Client: My target is a carboxymuconolactone decarboxylase-like domain-containing protein: MSQRLDYYSKSPDAAKKYLEFNNILHKKPFLAEIGHLVTLRASQLNGCAFCVDMHVKEAKINGERELRLHHVAVWRESPLFSPRERAALEWTEVLTHLPPHGVPDAVFSRVREQLSEEDLADLSFMIIAINGWNRLGVAFQVVPGSADKLYGLEKANLS

My starting minibinder is: GKKMSKEKREILENFVDALKESDNKNSIVLTFFYKYPDVIDDETEEEAFEIIKEQLKKNGYDTEDPKTLKKIKKKVKALKDYAFEDLLEVLNE

Backbone model:
């Protein structure tokens, strides 16, 4: 399978701004701490193999426990996530697969019990950003592992 | 000046190698910028020049050619300044 279209080269101005938007989010302390769980979960839900491949490798290189990465897909049944991490994962799911009548008040209330207004706003933008990247990767069939050399991901030893 | 970490040196070397291996420079540049937007700064600019020069030599470029040296200087400046369009112009010359 090969990539359908090089959206970086065909829409470079938009890609640059989206990269800049993405980079602002990753510098936020809360998102730097838990963002890898958010981006992995969204990528699983959207079926972006390139994104799952990349995020697992990055998380492993940065010291994340491999078993926790496997449990992200089934986080509700897992004891390995803190209340704050569970809130971030729940918010990721509800914003990735928006319910037909919006986000239930109960979900918002549970999430707000663990996350400040600022952290929740930042998290919401990160979820939007990763969903956008997922859509590009899936729409244009970006090949898993194709950026490994450039990103230094070979040292994850997951090929 | 401040020395580049081993990690940042490898990042620059991988970037040079990826550009040689690809017919689509736009994709390589944007992918690189997504991951490493601040790899070069004012304190590391001169070392970055030497790293890129050496890696181009390993890839068969004539790094004694004044035109090649001028292009390396433009590339380093564009990377340092996060100047995507300038970098693409140099790479497509």
């Amino acid at each position: 399978m090969s990539q359908r279209l090089d959206y970086y080269s065909k829409s470079p101005d938009a890609a640059k701004k989206y990269l800049e938007f993405n980079n602002i989010l990753h510098k936020k302390p809360f998102l730097a701490e838990i963002g890898h769980l958010v981006t992995l979960r969204a990528s699983q839900l959207n079926g972006c193999a390139f994104c799952v491949d990349m995020h697992v490798k990055e998380a492993k290189i940065n010291g994340e426990r491999e078993l926790r990465l496997h449990h992200v897909a089934v986080w509700r049944e897992s004891p390995l996530f803190s209340p704050r991490e569970r809130a971030a994962l729940e918010w990721t799911e509800v914003l990735t697969h928006l319910p037909p009548h919006g986000v239930p008040d109960a979900v918002f209330s549970r999430v707000r019990e663990q996350l400040s207004e600022e952290d929740l706003a930042d998290l919401s933008f990160m979820i939007i950003a990763i969903n956008g990247w997922n859509r590009l990767g899936v729409a244009f069939q970006v090949v898993p592992g194709s950026a490994d050399k450039l990103y230094g991901l070979e040292k994850a030893n997951l090929s | 000046g401040k020395k580049m970490s081993k990690e940042k040196r490898e990042i620059l070397e991988n970037f040079v190698d990826a550009l040689k291996e690809s017919d689509n420079k736009n994709s390589i540049v944007l992918t690189f910028f997504y991951k490493y937007p601040d790899v070069i700064d004012d304190e590391t600019e001169e070392e970055a020049f030497e790293i890129i020069k050496e890696q181009l030599k390993k890839n068969g470029y004539d790094t004694e050619d004044p035109k090649t040296l001028k292009k390396i200087k433009k590339k380093v400046k564009a990377l340092k300044d996060y100047a995507f369009e300038d970098l693409l112009e140099v790479l497509n010359e």

Where do they meet?

Consultant: The site is mostly helical. Binder helix 1 lies against target Lys149 and Leu150, while helix 2 spans target Tyr8, Leu19, Glu58 and Tyr151. Every structure and binding verdict here is predicted, not measured.

Client: Is the variant with Thr31→Gln, Lys35→Arg, Tyr36→Phe and Leu79→Ile worth pursuing?

Consultant: Yes, predicted binding is far better, and it becomes the template for further substitutions. On helix 2, Gln31 reaches target Tyr8 and hydrogen-bonds to Tyr151. Arg35 keeps the salt bridge to target Glu58 and adds a backbone hydrogen bond with Asn23. Loop residue Phe36 loses tyrosine's hold on target Tyr151, and Ile79 makes no lasting contact. No single substitution can take the credit.

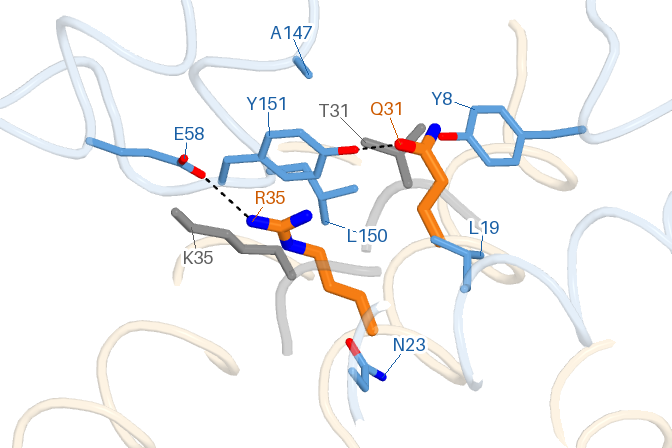
Thr31→Gln and Lys35→Arg near target Tyr8, Glu58 and Tyr151, with old side chains gray, new ones orange and target residues blue. Each close-up shows one of several predicted models, with close polar atoms joined by dashes; only those that persist from model to model count as bonds in the text.

Client: What impact do Glu21→Arg and Leu30→Glu have?

Consultant: Predicted binding strength drops sharply, with no reliable placement of the binder. In the template, Glu21 rests against target Lys149, and Leu30 against target Tyr8, Pro12 and Ala15. Arginine may repel the lysine, and glutamate probably suits that nonpolar patch poorly.

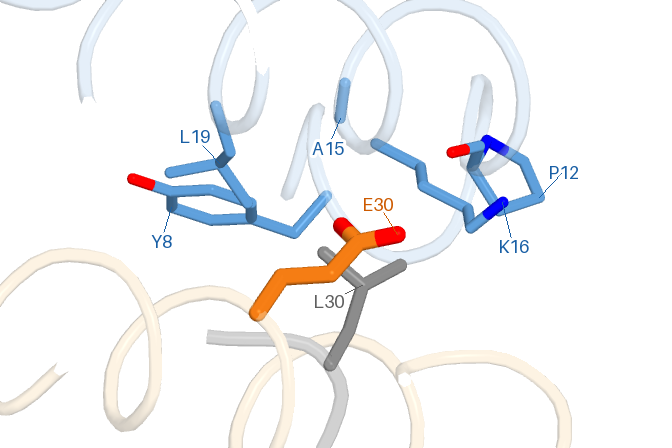
Leu30→Glu beside target Tyr8, Pro12 and Ala15.

Client: Is binding worse or better with Asn14→Leu, Ser27→Ala, Gln31→Thr and Arg35→Leu?

Consultant: Far worse in the prediction, and no convincing complex forms. The side chains that bond to target Tyr151 and Glu58 are both replaced, but the four effects cannot be separated.

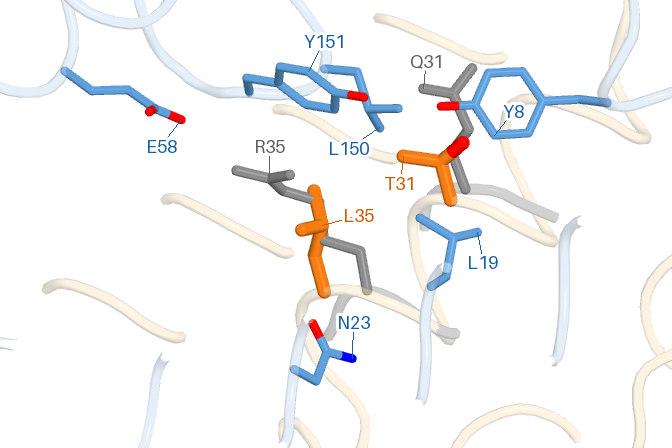
Gln31→Thr and Arg35→Leu, overlaid on the template's pose, near target Glu58 and Tyr151.

Client: Is Arg35→Leu alone worth pursuing?

Consultant: No, it is predicted to bind far worse, with no dependable pose. Leucine cannot form arginine's salt bridge with target Glu58, which suggests that hydrophobic bulk near target Tyr151 is not enough.

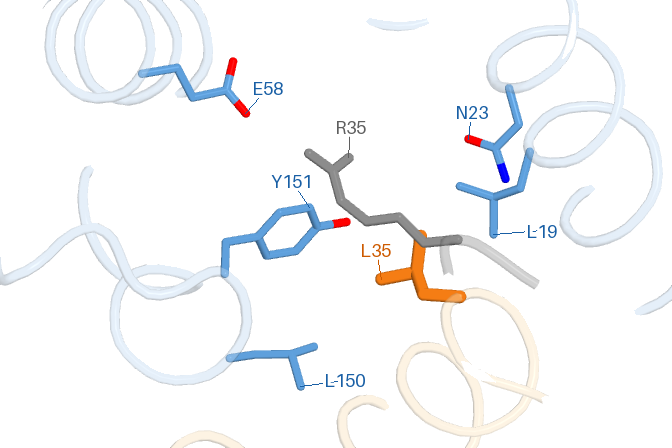
Arg35→Leu near target Asn23, Glu58 and Tyr151.

Client: How does Ile28→Leu affect binding?

Consultant: Computed binding strength falls steeply. Both side chains on helix 2 touch target Leu150, so the contacts don't explain the loss.

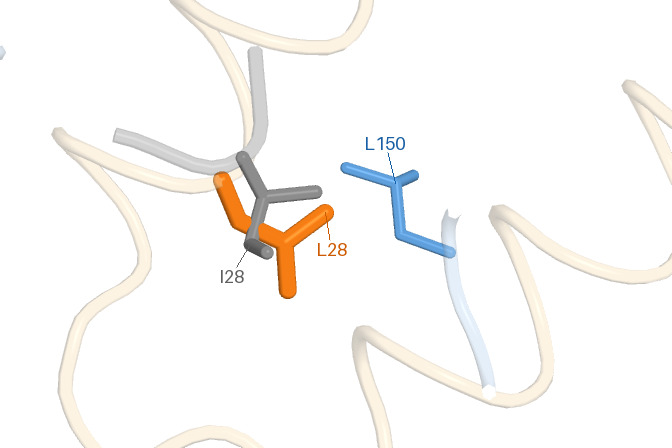
Ile28→Leu beside target Leu150.

Client: Worse or better with Gln31→Thr and Lys75→Ala?

Consultant: Worse, as modelled. Thr31 sits against target Leu150 and Tyr151, but loses the Tyr8 contact and the hydrogen bond to Tyr151. Binder position 75, on helix 4, has no stable contact either way, so the shorter side chain at 31 is the likelier cause.

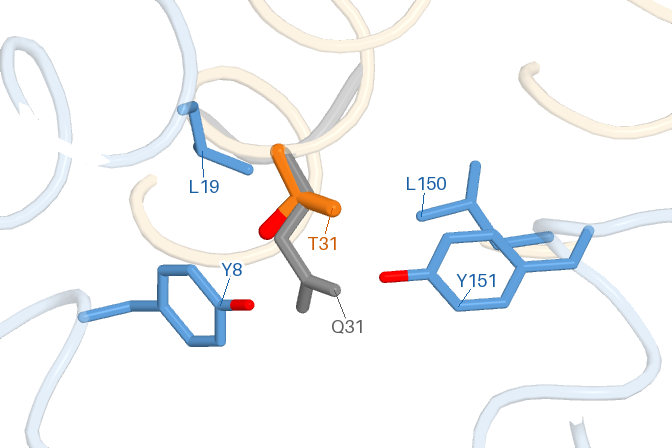
Gln31→Thr among target Tyr8, Leu150 and Tyr151.

Client: Should I pursue Leu30→Ala?

Consultant: No, it is expected to bind worse. Alanine keeps target Tyr8 but no longer reaches Pro12 or Ala15, probably leaving the patch underfilled.

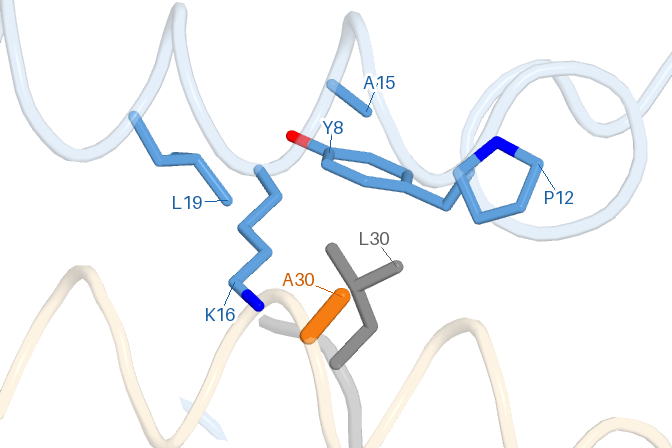
Leu30→Ala facing target Tyr8, Pro12 and Ala15.

Client: What is the effect of Phe15→Ser, Ala18→Arg, Phe32→Ala and Arg35→Phe?

Consultant: Predicted binding weakens greatly, and the pose becomes uncertain. In the template, Ala18 lies against target Leu150 and both phenylalanines graze it. Disturbing that nonpolar cluster may add to the cost of removing Arg35.

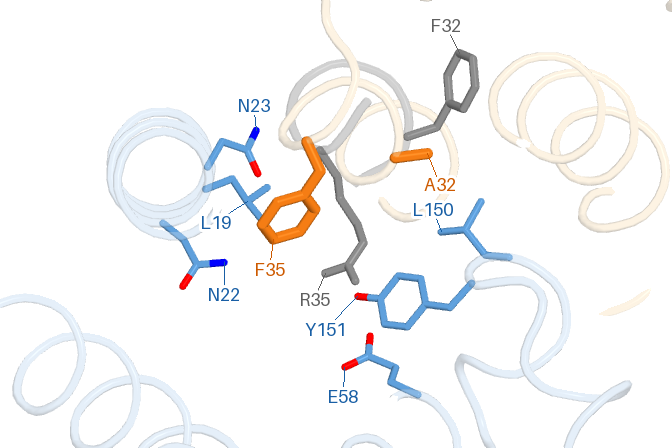
Arg35→Phe and Phe32→Ala, overlaid on the template's pose, near target Glu58, Leu150 and Tyr151.

Client: Is binding worse or better with Gln31→Asn?

Consultant: Far worse by prediction, with no trustworthy pose. Asparagine keeps the amide but is one carbon shorter, so reaching target Tyr8 and Tyr151 appears to depend on length.

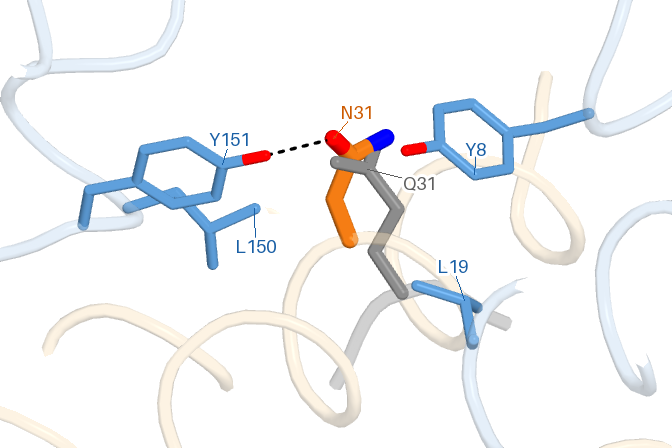
Gln31→Asn near target Tyr8, Leu150 and Tyr151.

Client: Is the Val29→Ala and Glu85→Asp variant worth pursuing?

Consultant: Yes, it is predicted to bind far better and becomes the template. Neither position, on helices 2 and 5 respectively, contacts the target consistently before or after. Binder Ser27 gains a hydrogen bond to target Asp6, perhaps through a small shift in seating, but direct contacts don't explain the gain.

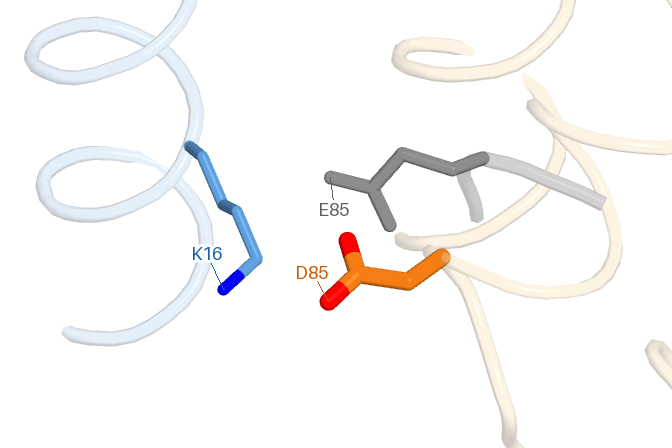
Glu85→Asp with target Lys16.

Client: What impact do Glu21→Met, Arg35→Ala, Phe36→Trp and Phe84→Leu have?

Consultant: Modelled binding strength decreases greatly. Ala35 gives up target Glu58 and Tyr151, and Leu84 loses target Lys16. Met21, like glutamate, only brushes target Lys149. Trp36 adds contact with target Leu150, evidently too little to compensate.

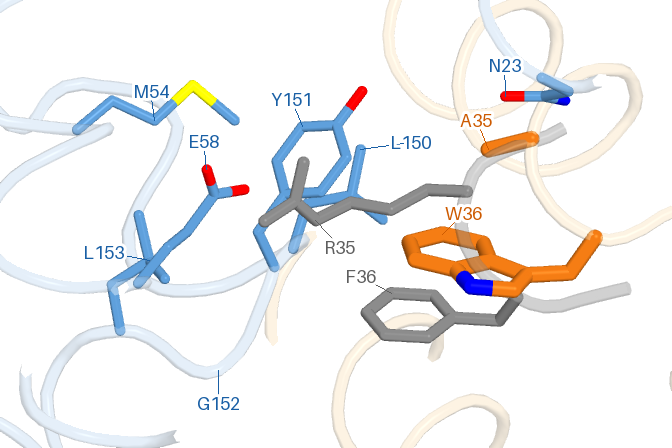
Arg35→Ala and Phe36→Trp near target Glu58, Leu150 and Tyr151.

Client: Worse or better with Gln31→Thr and Arg35→Gln?

Consultant: Far worse, as computed. Gln35 hydrogen-bonds to target Asn23 but, being neutral, loses the Glu58 salt bridge. Both positions lose their hydrogen bonds to target Tyr151, and Thr31 misses Tyr8. Polarity alone seems insufficient.

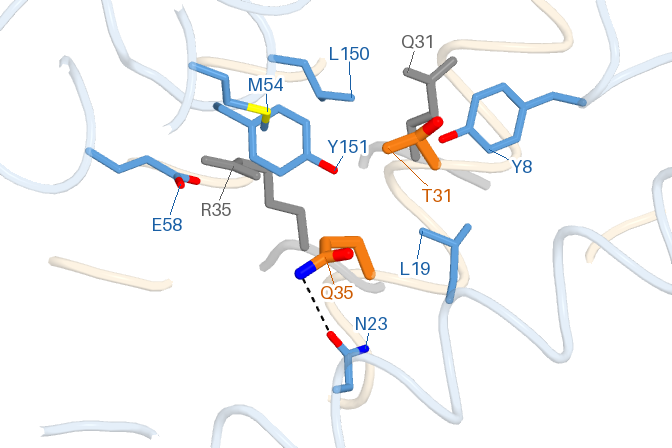
Gln31→Thr and Arg35→Gln near target Tyr8, Asn23, Glu58 and Tyr151.

Client: Would you pursue Asn14→Asp, Ser27→Ile, Gln31→Val and Tyr34→Asn?

Consultant: No, predicted binding is far worse, and the binder finds no clear position. The original side chains hydrogen-bond to the target's Lys149 backbone, Asp6, Tyr151 and Glu20, respectively. Tyr34 also covers target Lys16 and Leu19, so several anchors probably fail together.

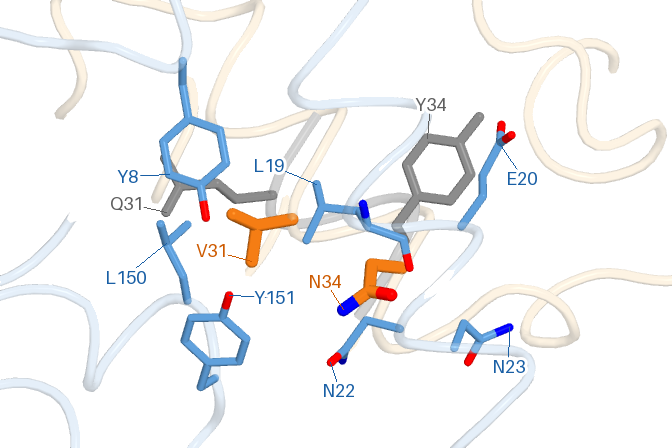
Tyr34→Asn and Gln31→Val near target Leu19, Glu20 and Tyr151.

Client: How do Leu30→Trp and Gln31→Met affect binding?

Consultant: Expected binding strength falls sharply. Trp30 actually touches more of the target and hydrogen-bonds to its Tyr8 backbone. Met31 retains glutamine's packing but loses the hydrogen bond to target Tyr151, while binder Tyr34 stops packing against target Glu20. The missing amide or crowding by tryptophan could be responsible.

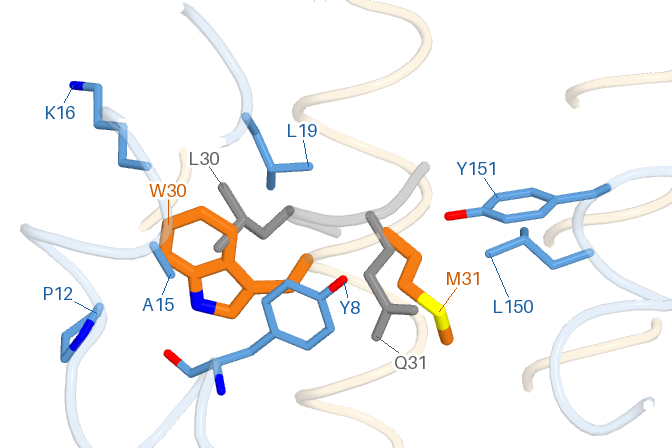
Leu30→Trp and Gln31→Met near target Tyr8, Pro12, Leu19 and Tyr151.

Client: Is binding worse or better with Glu7→Asp?

Consultant: Better in the prediction, so this becomes the template. On helix 1, glutamate only skims target Lys155, whereas aspartate forms a salt bridge with it. The shorter side chain presumably positions the same charge more favorably.

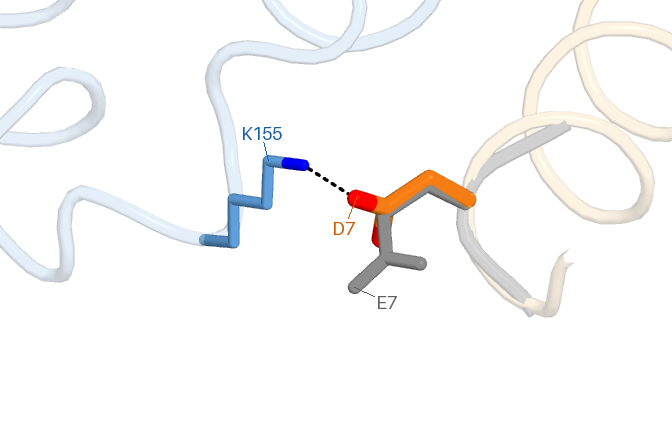
Glu7→Asp beside target Lys155.

Client: Is the variant with Asn14→Glu, Leu30→Tyr, Arg35→Ile and Thr44→Asp worth pursuing?

Consultant: No, it is predicted to bind far worse, without a credible pose. Ile35 cannot pair with target Glu58, Tyr30 may crowd target Tyr8 and Leu19, and Glu14 may forfeit the bond to target Lys149. Thr44, on helix 3, has no persistent contact to lose.

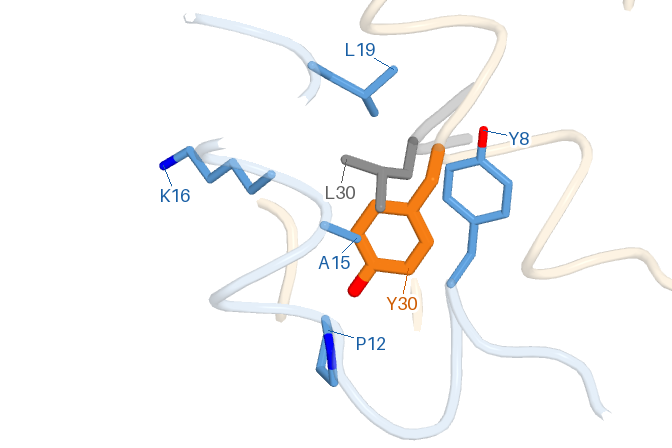
Leu30→Tyr near target Tyr8, Lys16 and Leu19.

Client: Which design is best overall?

Consultant: The one carrying Glu7→Asp, Val29→Ala, Thr31→Gln, Lys35→Arg, Tyr36→Phe, Leu79→Ile and Glu85→Asp. Its predicted binding is far better than the start's, with a confidently modelled interface: GKKMSKDKREILENFVDALKESDNKNSIALQFFYRFPDVIDDETEEEAFEIIKEQLKKNGYDTEDPKTLKKIKKKVKAIKDYAFDDLLEVLNE

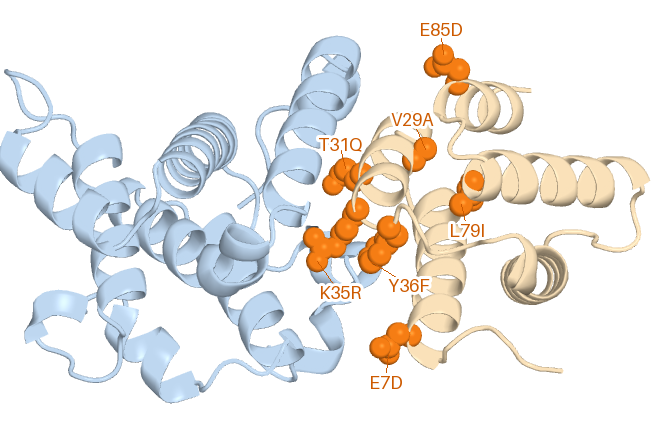
The final complex, with the target pale blue, the binder pale orange and side chains that differ from the start as orange spheres.

Client: What does this target want from a binder?

Consultant: The predictions favor an interface carried by binder helix 2. Position 31 suits glutamine, long enough to reach target Tyr8 and hydrogen-bond to Tyr151. Position 35 suits a long, positive side chain spanning target Glu58 and Tyr151. Leu30 supplies a medium-sized hydrophobe against target Tyr8 and Leu19, Ile28 meets target Leu150, and Tyr34 offers a ring and a hydrogen bond at target Leu19 and Glu20.

Around that core, they favor polar partners: Asp7 for target Lys155, Asn14 and Asp17 for target Lys149, and Ser27 for target Asp6. Ala29 and Asp85 are favored as a pair, for unclear reasons. They argue against shortening binder residues 30 or 31, removing the charge at 35 or swapping Ile28 for leucine, and against assuming that more contacts mean a better design.